The nanobody starts on a surface of the antibiotic biosynthesis monooxygenase from a Syntrophomonadaceae bacterium where a lysine-bearing loop lies beside a partly aromatic helical patch and a charged stretch leading into a strand. All structures here are modeled, so every effect on binding is a prediction rather than a measurement.

Target: MITVISELSLKPGKLSVFIEGWAEIVEEYRKEPACHAYNVFVDKNNENVCFMIGKWDDEQAYQNHLESPAYKRAYTYSIGWLTREPETVICRKVI

Starting binder: QVQLVESGGGLVQSGDSLRLSCTASGRISSLDEMGWYRQAPGKRRELVADIDIEGDTFYADSVKGRFTISRDNTKDTVYLQMNSLKPEDTAVYYCNALTERRHSTYWGKGTQVTVSS

The two are predicted to dock like this:
Amino acid sequence: MITVISELSLKPGKLSVFIEGWAEIVEEYRKEPACHAYNVFVDKNNENVCFMIGKWDDEQAYQNHLESPAYKRAYTYSIGWLTREPETVICRKVI
Amino acid sequence: QVQLVESGGGLVQSGDSLRLSCTASGRISSLDEMGWYRQAPGKRRELVADIDIEGDTFYADSVKGRFTISRDNTKDTVYLQMNSLKPEDTAVYYCNALTERRHSTYWGKGTQVTVSS
Repeated sequence: MITVISELSLKPGKLSVFIEGWAEIVEEYRKEPACHAYNVFVDKNNENVCFMIGKWDDEQAYQNHLESPAYKRAYTYSIGWLTREPETVICRKVI
Repeated sequence: QVQLVESGGGLVQSGDSLRLSCTASGRISSLDEMGWYRQAPGKRRELVADIDIEGDTFYADSVKGRFTISRDNTKDTVYLQMNSLKPEDTAVYYCNALTERRHSTYWGKGTQVTVSS
């Protein structure tokens, strides 16, 4: 199982509308068999920064997710609210 | 269905100006924001400038004072006036529009801007 963390830089003042659009997307991701958890966080001290944190079966399952219609819709939706493309790290649990 | 068509890209010299335009067509409700992103080879797509329906603007720091965004709501058209162009402004420039009520975004196919030294 891997954890994937994506940092999203929002246009100023767009947090509420951006998160509203993500509510249904999160529900869709959580229904994927390979998705064990998916949550959205905001930097408590900078509401222009969000983190999308997902847990997936393995790296191949995450790559398959990137090809899914749900991901493609989420990406196309998200990028227009952001000042740049997300930055993503793939993590393994160590503790 | 909203379609965005860009025009005005090209090859210019450092210090030159270009004006990009982008027109939205199709089934248009309220386009709450229109704007320009750019992507250089090997780099991430980034916001350049953005204007909402009330005329409020946002600019990336790298273009402030050189680029001006404007919008004609009667034509559903956004313009980017790019002055004092630099080689680092070389990129594909993409038009973007969004509607908050429908949680929808739209993208043009992009137009190449090349600034030679």

Numbering is sequential along each chain, not by an antibody scheme. Target residues are labeled as such; all others are the binder's.

The first mutant makes E100→L, H103→S and T105→V in CDR3. E100 forms a salt bridge with target K14, H103 lies against target E20, G21 and Y77, and T105 hydrogen-bonds to the target T76 backbone. It ranks about level with the start, which remains the running best. L100 and V105 make nonpolar contacts and S103 hydrogen-bonds to target V17 and E20, perhaps offsetting the lost polar bonds.

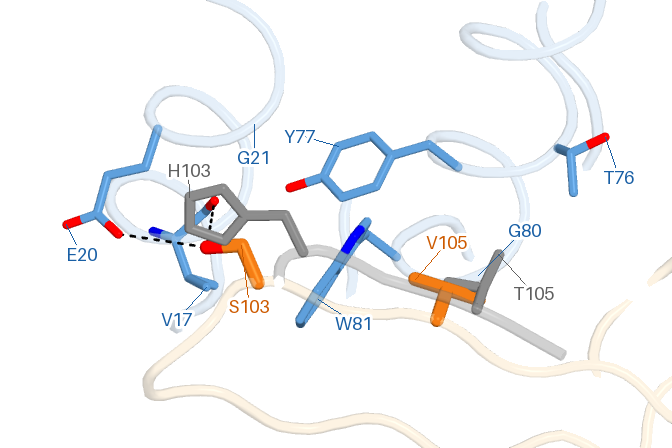
H103→S and T105→V near target E20, Y77 and W81, with old side chains gray, new ones orange and target residues blue. Each close-up shows one of several predicted models, with close polar atoms joined by dashes; some don't hold up in repeat predictions, and the text doesn't count them.

F58→M in CDR2 comes with L98→A, S104→T and T105→P in CDR3. F58 touches target P12, L98 and T105 touch target W81, and S104 has no steady partner. This mutant ranks worse and has no reliable pose. Alanine may leave a gap, and proline may distort the loop.

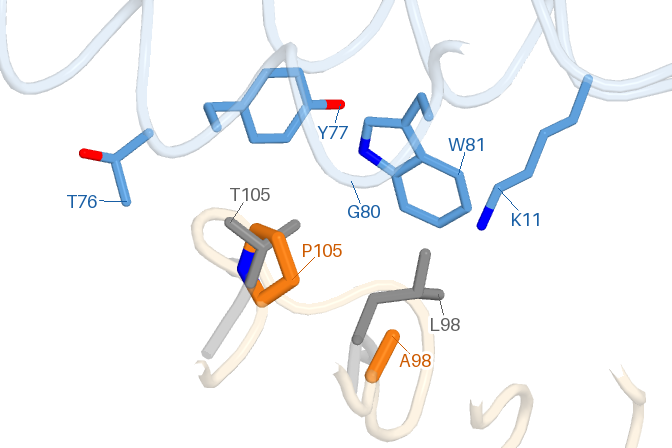
T105→P and L98→A near target T76 and W81.

L98→Y, E100→W and H103→L replace residues that together cover target W81, V17 and Y77. The ranking is far worse. The model cannot place the binder with confidence, possibly because two new rings crowd target W81.

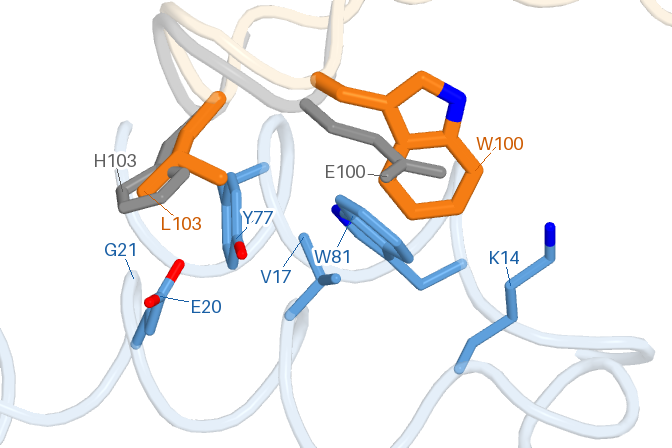
H103→L and E100→W near target K14, V17 and Y77.

L98→I, S104→T and T105→V alter the pair on target W81 and the unengaged serine. The mutant ranks better and becomes the running best. I98 stays on target W81, T104 grazes target Y77, and V105 rests on target Y77 and G80. Compact, β-branched side chains may suit this largely nonpolar patch, though no single edit can be credited.

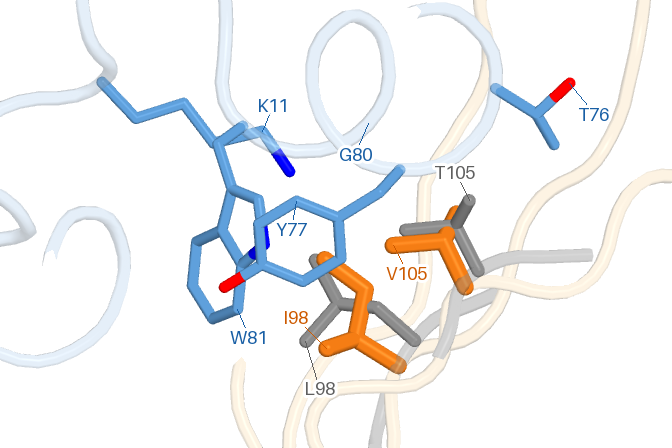
T105→V and L98→I near target Y77, G80 and W81.

The next mutant carries F58→Y, I98→L and H103→G. F58 contacts target P12 and T83, I98 target W81, and H103 target E20, G21 and Y77. It ranks worse. L98 keeps its partner, but Y58 loses target P12 and G103 only brushes the surface, so reduced packing is a likely cause.

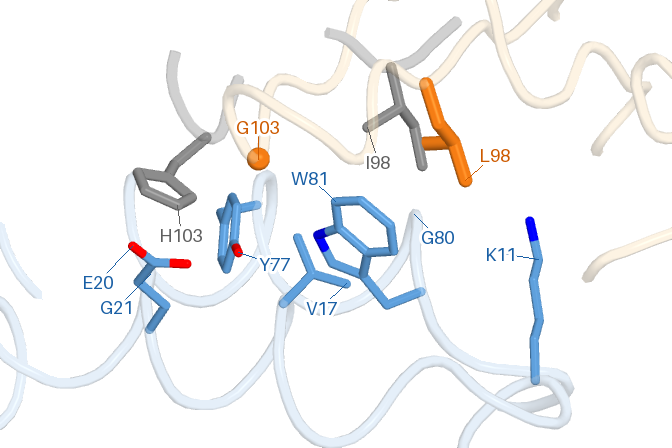
H103→G and I98→L near target E20, Y77 and W81.

F58→Y recurs with T104→S and V105→Y, where F58 meets target P12 and T83 and the other two border target Y77. This combination ranks far worse, with no dependable pose. Since Y58 and S104 have each allowed a pose before, the bulky Y105 is the main suspect.

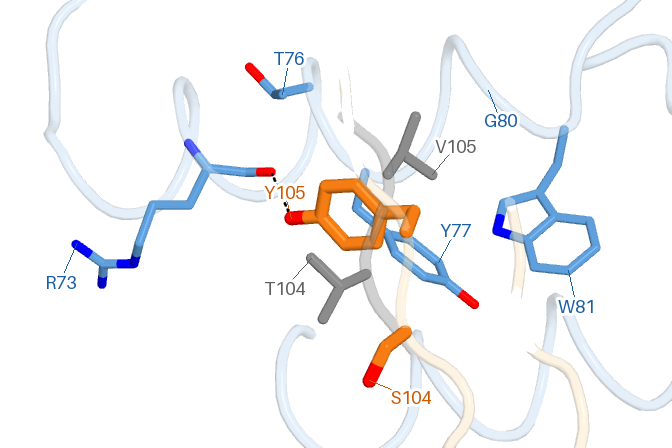
V105→Y and T104→S near target Y77 and G80.

F58→L, N96→S and I98→Y change the contact with target P12, a light CDR3 touch on target K11 and G80, and the contact with target W81. The mutant ranks far worse. No clear pose emerges; as before, tyrosine may be too large for position 98.

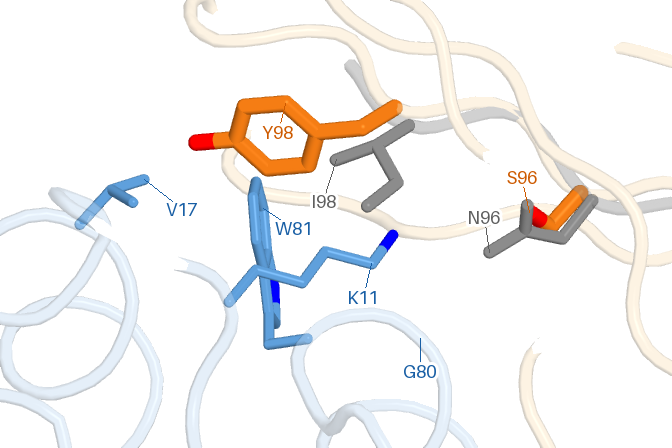
I98→Y and N96→S near target K11, G80 and W81.

D50→W, E100→F and V105→W introduce three aromatic residues. D50 in CDR2 pairs with target K11, E100 touches target V17 and W81, and V105 touches target Y77 and G80. The result ranks far worse. Its placement is uncertain, plausibly through crowding and loss of the salt bridge.

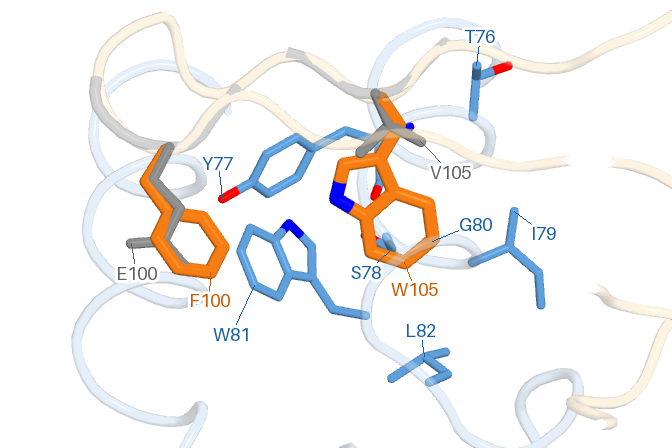
V105→W and E100→F, laid onto the parent's pose, near target Y77, G80 and W81.

L31→F in CDR1 and E54→G in CDR2, neither at a steady contact, accompany F58→M and T104→A. F58 lies on target P12 and T83, while T104 skims target Y77. Ranking better, this mutant becomes the running best. M58 contacts target K11 and P12, E33 regains a salt bridge to target K11, and the other edits add no contacts. Closer engagement of that lysine may explain the gain.

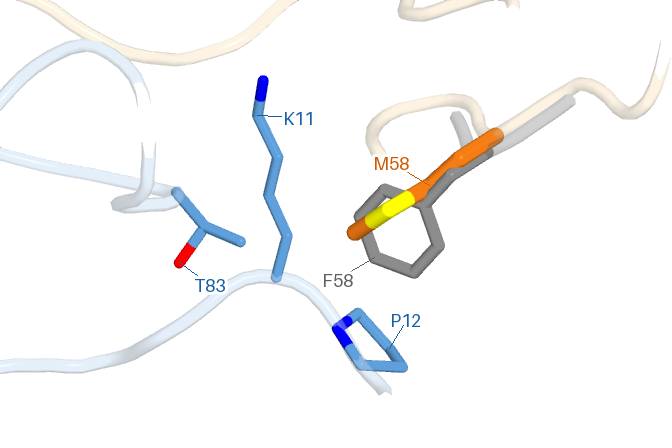
F58→M near target K11, P12 and T83.

E33→K, D56→I and H103→S follow. E33 in CDR1 pairs with target K11 and K14, D56 in CDR2 lacks a steady partner, and H103 covers target E20, G21 and Y77. The mutant ranks far worse. The pose shifts: S103 meets target R73 and T76, and K33 hydrogen-bonds to the target G80 backbone but sits near target K11. Trading salt bridges for repulsion probably contributes.

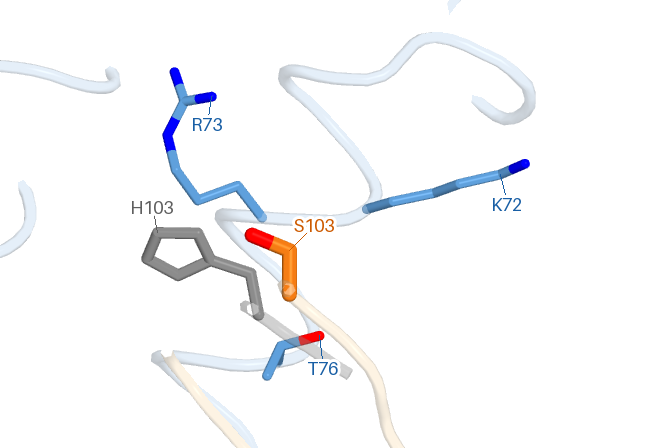
H103→S near target K72, R73 and T76, with the parent laid onto the mutant's pose.

E33→D, D50→E, I98→A and E100→V alter three acids paired with target K11 or K14 and the isoleucine on target G80 and W81. This set ranks far worse and yields no trustworthy pose. Acid length may matter, as may the loss of CDR3 contacts.

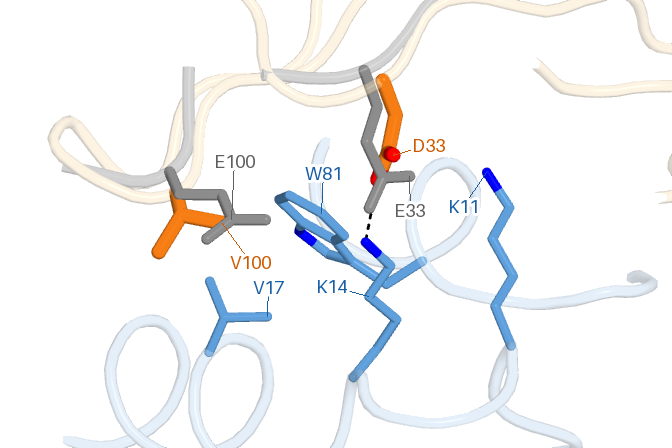
E100→V and E33→D near target K11, K14 and W81.

E33→K returns with M58→D and T99→D. E33 bridges to target K11 and K14, M58 touches target K11 and P12, and T99 in CDR3 has no steady contact. The mutant ranks better and takes over as the running best. In a shifted pose, K33 again bonds to the target G80 backbone, D58 forms a salt bridge with target K11, and D99 grazes target T76. I98 moves onto target I79, and framework R45 pairs with target E85. The added acid at 58 may offset the repulsion between lysines, which would explain why the two K33 mutants differ.

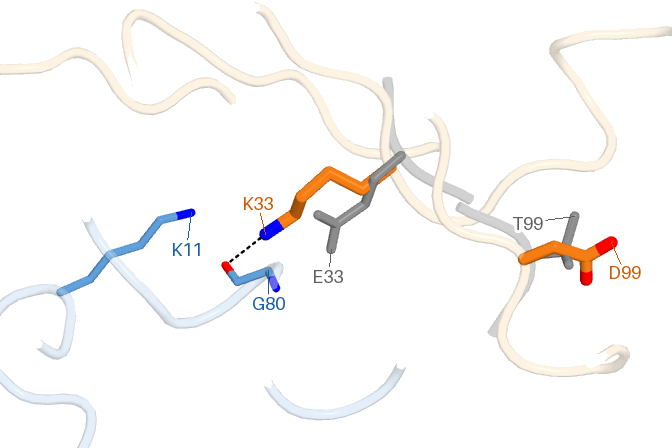
E33→K and T99→D with target K11 and G80, the parent laid onto the mutant's pose.

D50→Y, D58→A and I98→M replace both acids on target K11 and the residue on target I79. The ranking is far worse, and the binder finds no settled position. Target K11 presumably faces K33 with neither acid left to compensate.

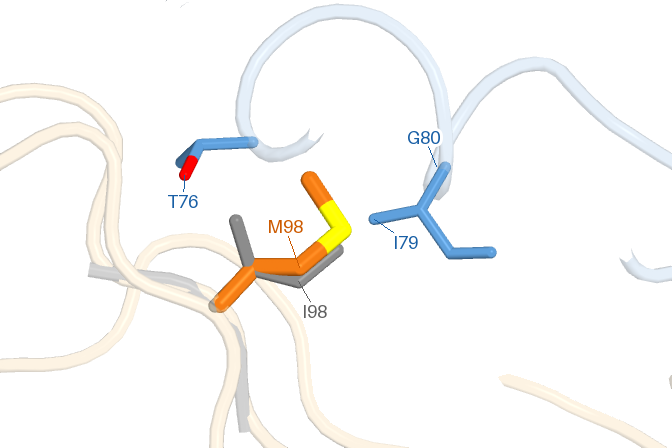
I98→M, laid onto the parent's pose, near target T76, I79 and G80.

S30→R, K33→E and A104→R affect an unengaged CDR1 serine and the residues bonded to target G80 and T76. This mutant ranks worse. The pose shifts and E33 recovers target K11 and K14, but R104 only skims target Y77 and R30 finds no partner. The salt bridges lost by D58 and R45 may outweigh those restored.

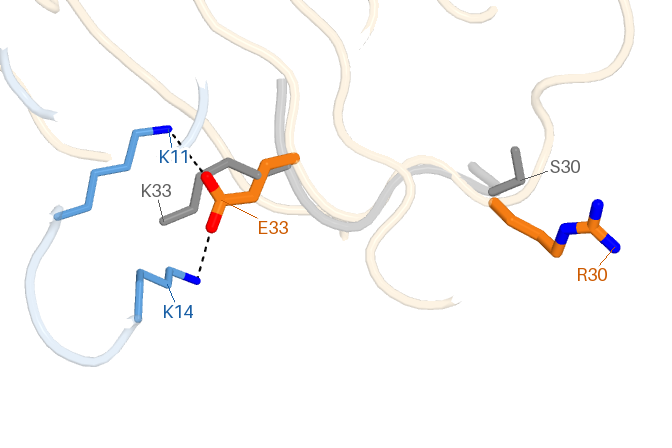
K33→E and S30→R with target K11 and K14, the parent laid onto the mutant's pose.

I53→N in CDR2 joins E100→L and H103→D. I53 has no steady contact, E100 brushes target T76, and H103 rests on target R73 while its backbone bonds to target T76. The mutant ranks better and is the new running best. L100 sits against target T76, D103 keeps the histidine's contacts, and N53 stays unengaged. Firmer packing and an acid near the arginine may both help, although D103 shows no salt bridge.

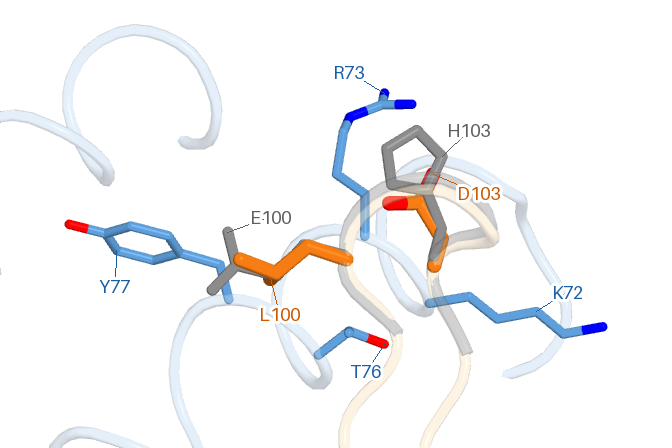
H103→D and E100→L near target R73 and T76.

I98→M, D103→R and V105→L change residues lying on target I79, on target R73, and on target Y75 and T76, respectively. The mutant ranks far worse, without a reliable pose. R103 may repel target R73, and the longer hydrophobic side chains may fit poorly.

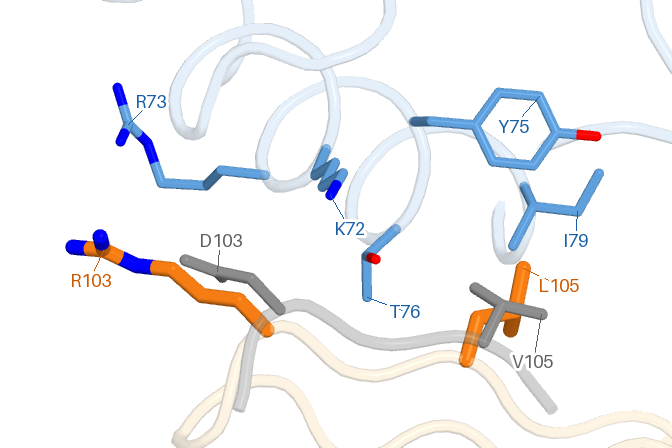
V105→L and D103→R near target R73, Y75 and T76.

The overall best is the mutant that added I53→N, E100→L and H103→D. Relative to the start, it also carries L31→F, E33→K, E54→G, F58→D, L98→I, T99→D, S104→A and T105→V. It ranks far better than the start, and its interface is confidently predicted.

Final binder: QVQLVESGGGLVQSGDSLRLSCTASGRISSFDKMGWYRQAPGKRRELVADIDNGGDTDYADSVKGRFTISRDNTKDTVYLQMNSLKPEDTAVYYCNAIDLRRDAVYWGKGTQVTVSS

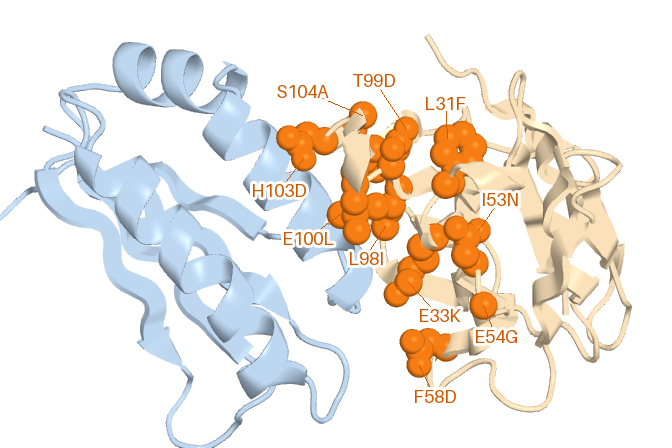
The final complex, with the target pale blue, the binder pale orange and side chains that differ from the start as orange spheres.

The predictions favor aspartates at 50 and 58 around target K11, and lysine at 33 only in the set that brings D58 and D99. Along the target helix, they favor I98 on target I79, L100 on target T76, V105 on target Y75 and T76, and D103 beside target R73, with the backbones of D103 and A104 bonding to target T76. The unedited framework carries the rest: R44 and R45 pair with target E7, E87 and E85, while R45 and L47 make backbone bonds to target E85 and T83. Because edits come in groups, rules for single positions remain inferences. With that caution, the predictions disfavor replacing D50, putting alanine, methionine or tyrosine at 98, placing an aromatic ring at 100, and using proline or residues larger than valine at 105.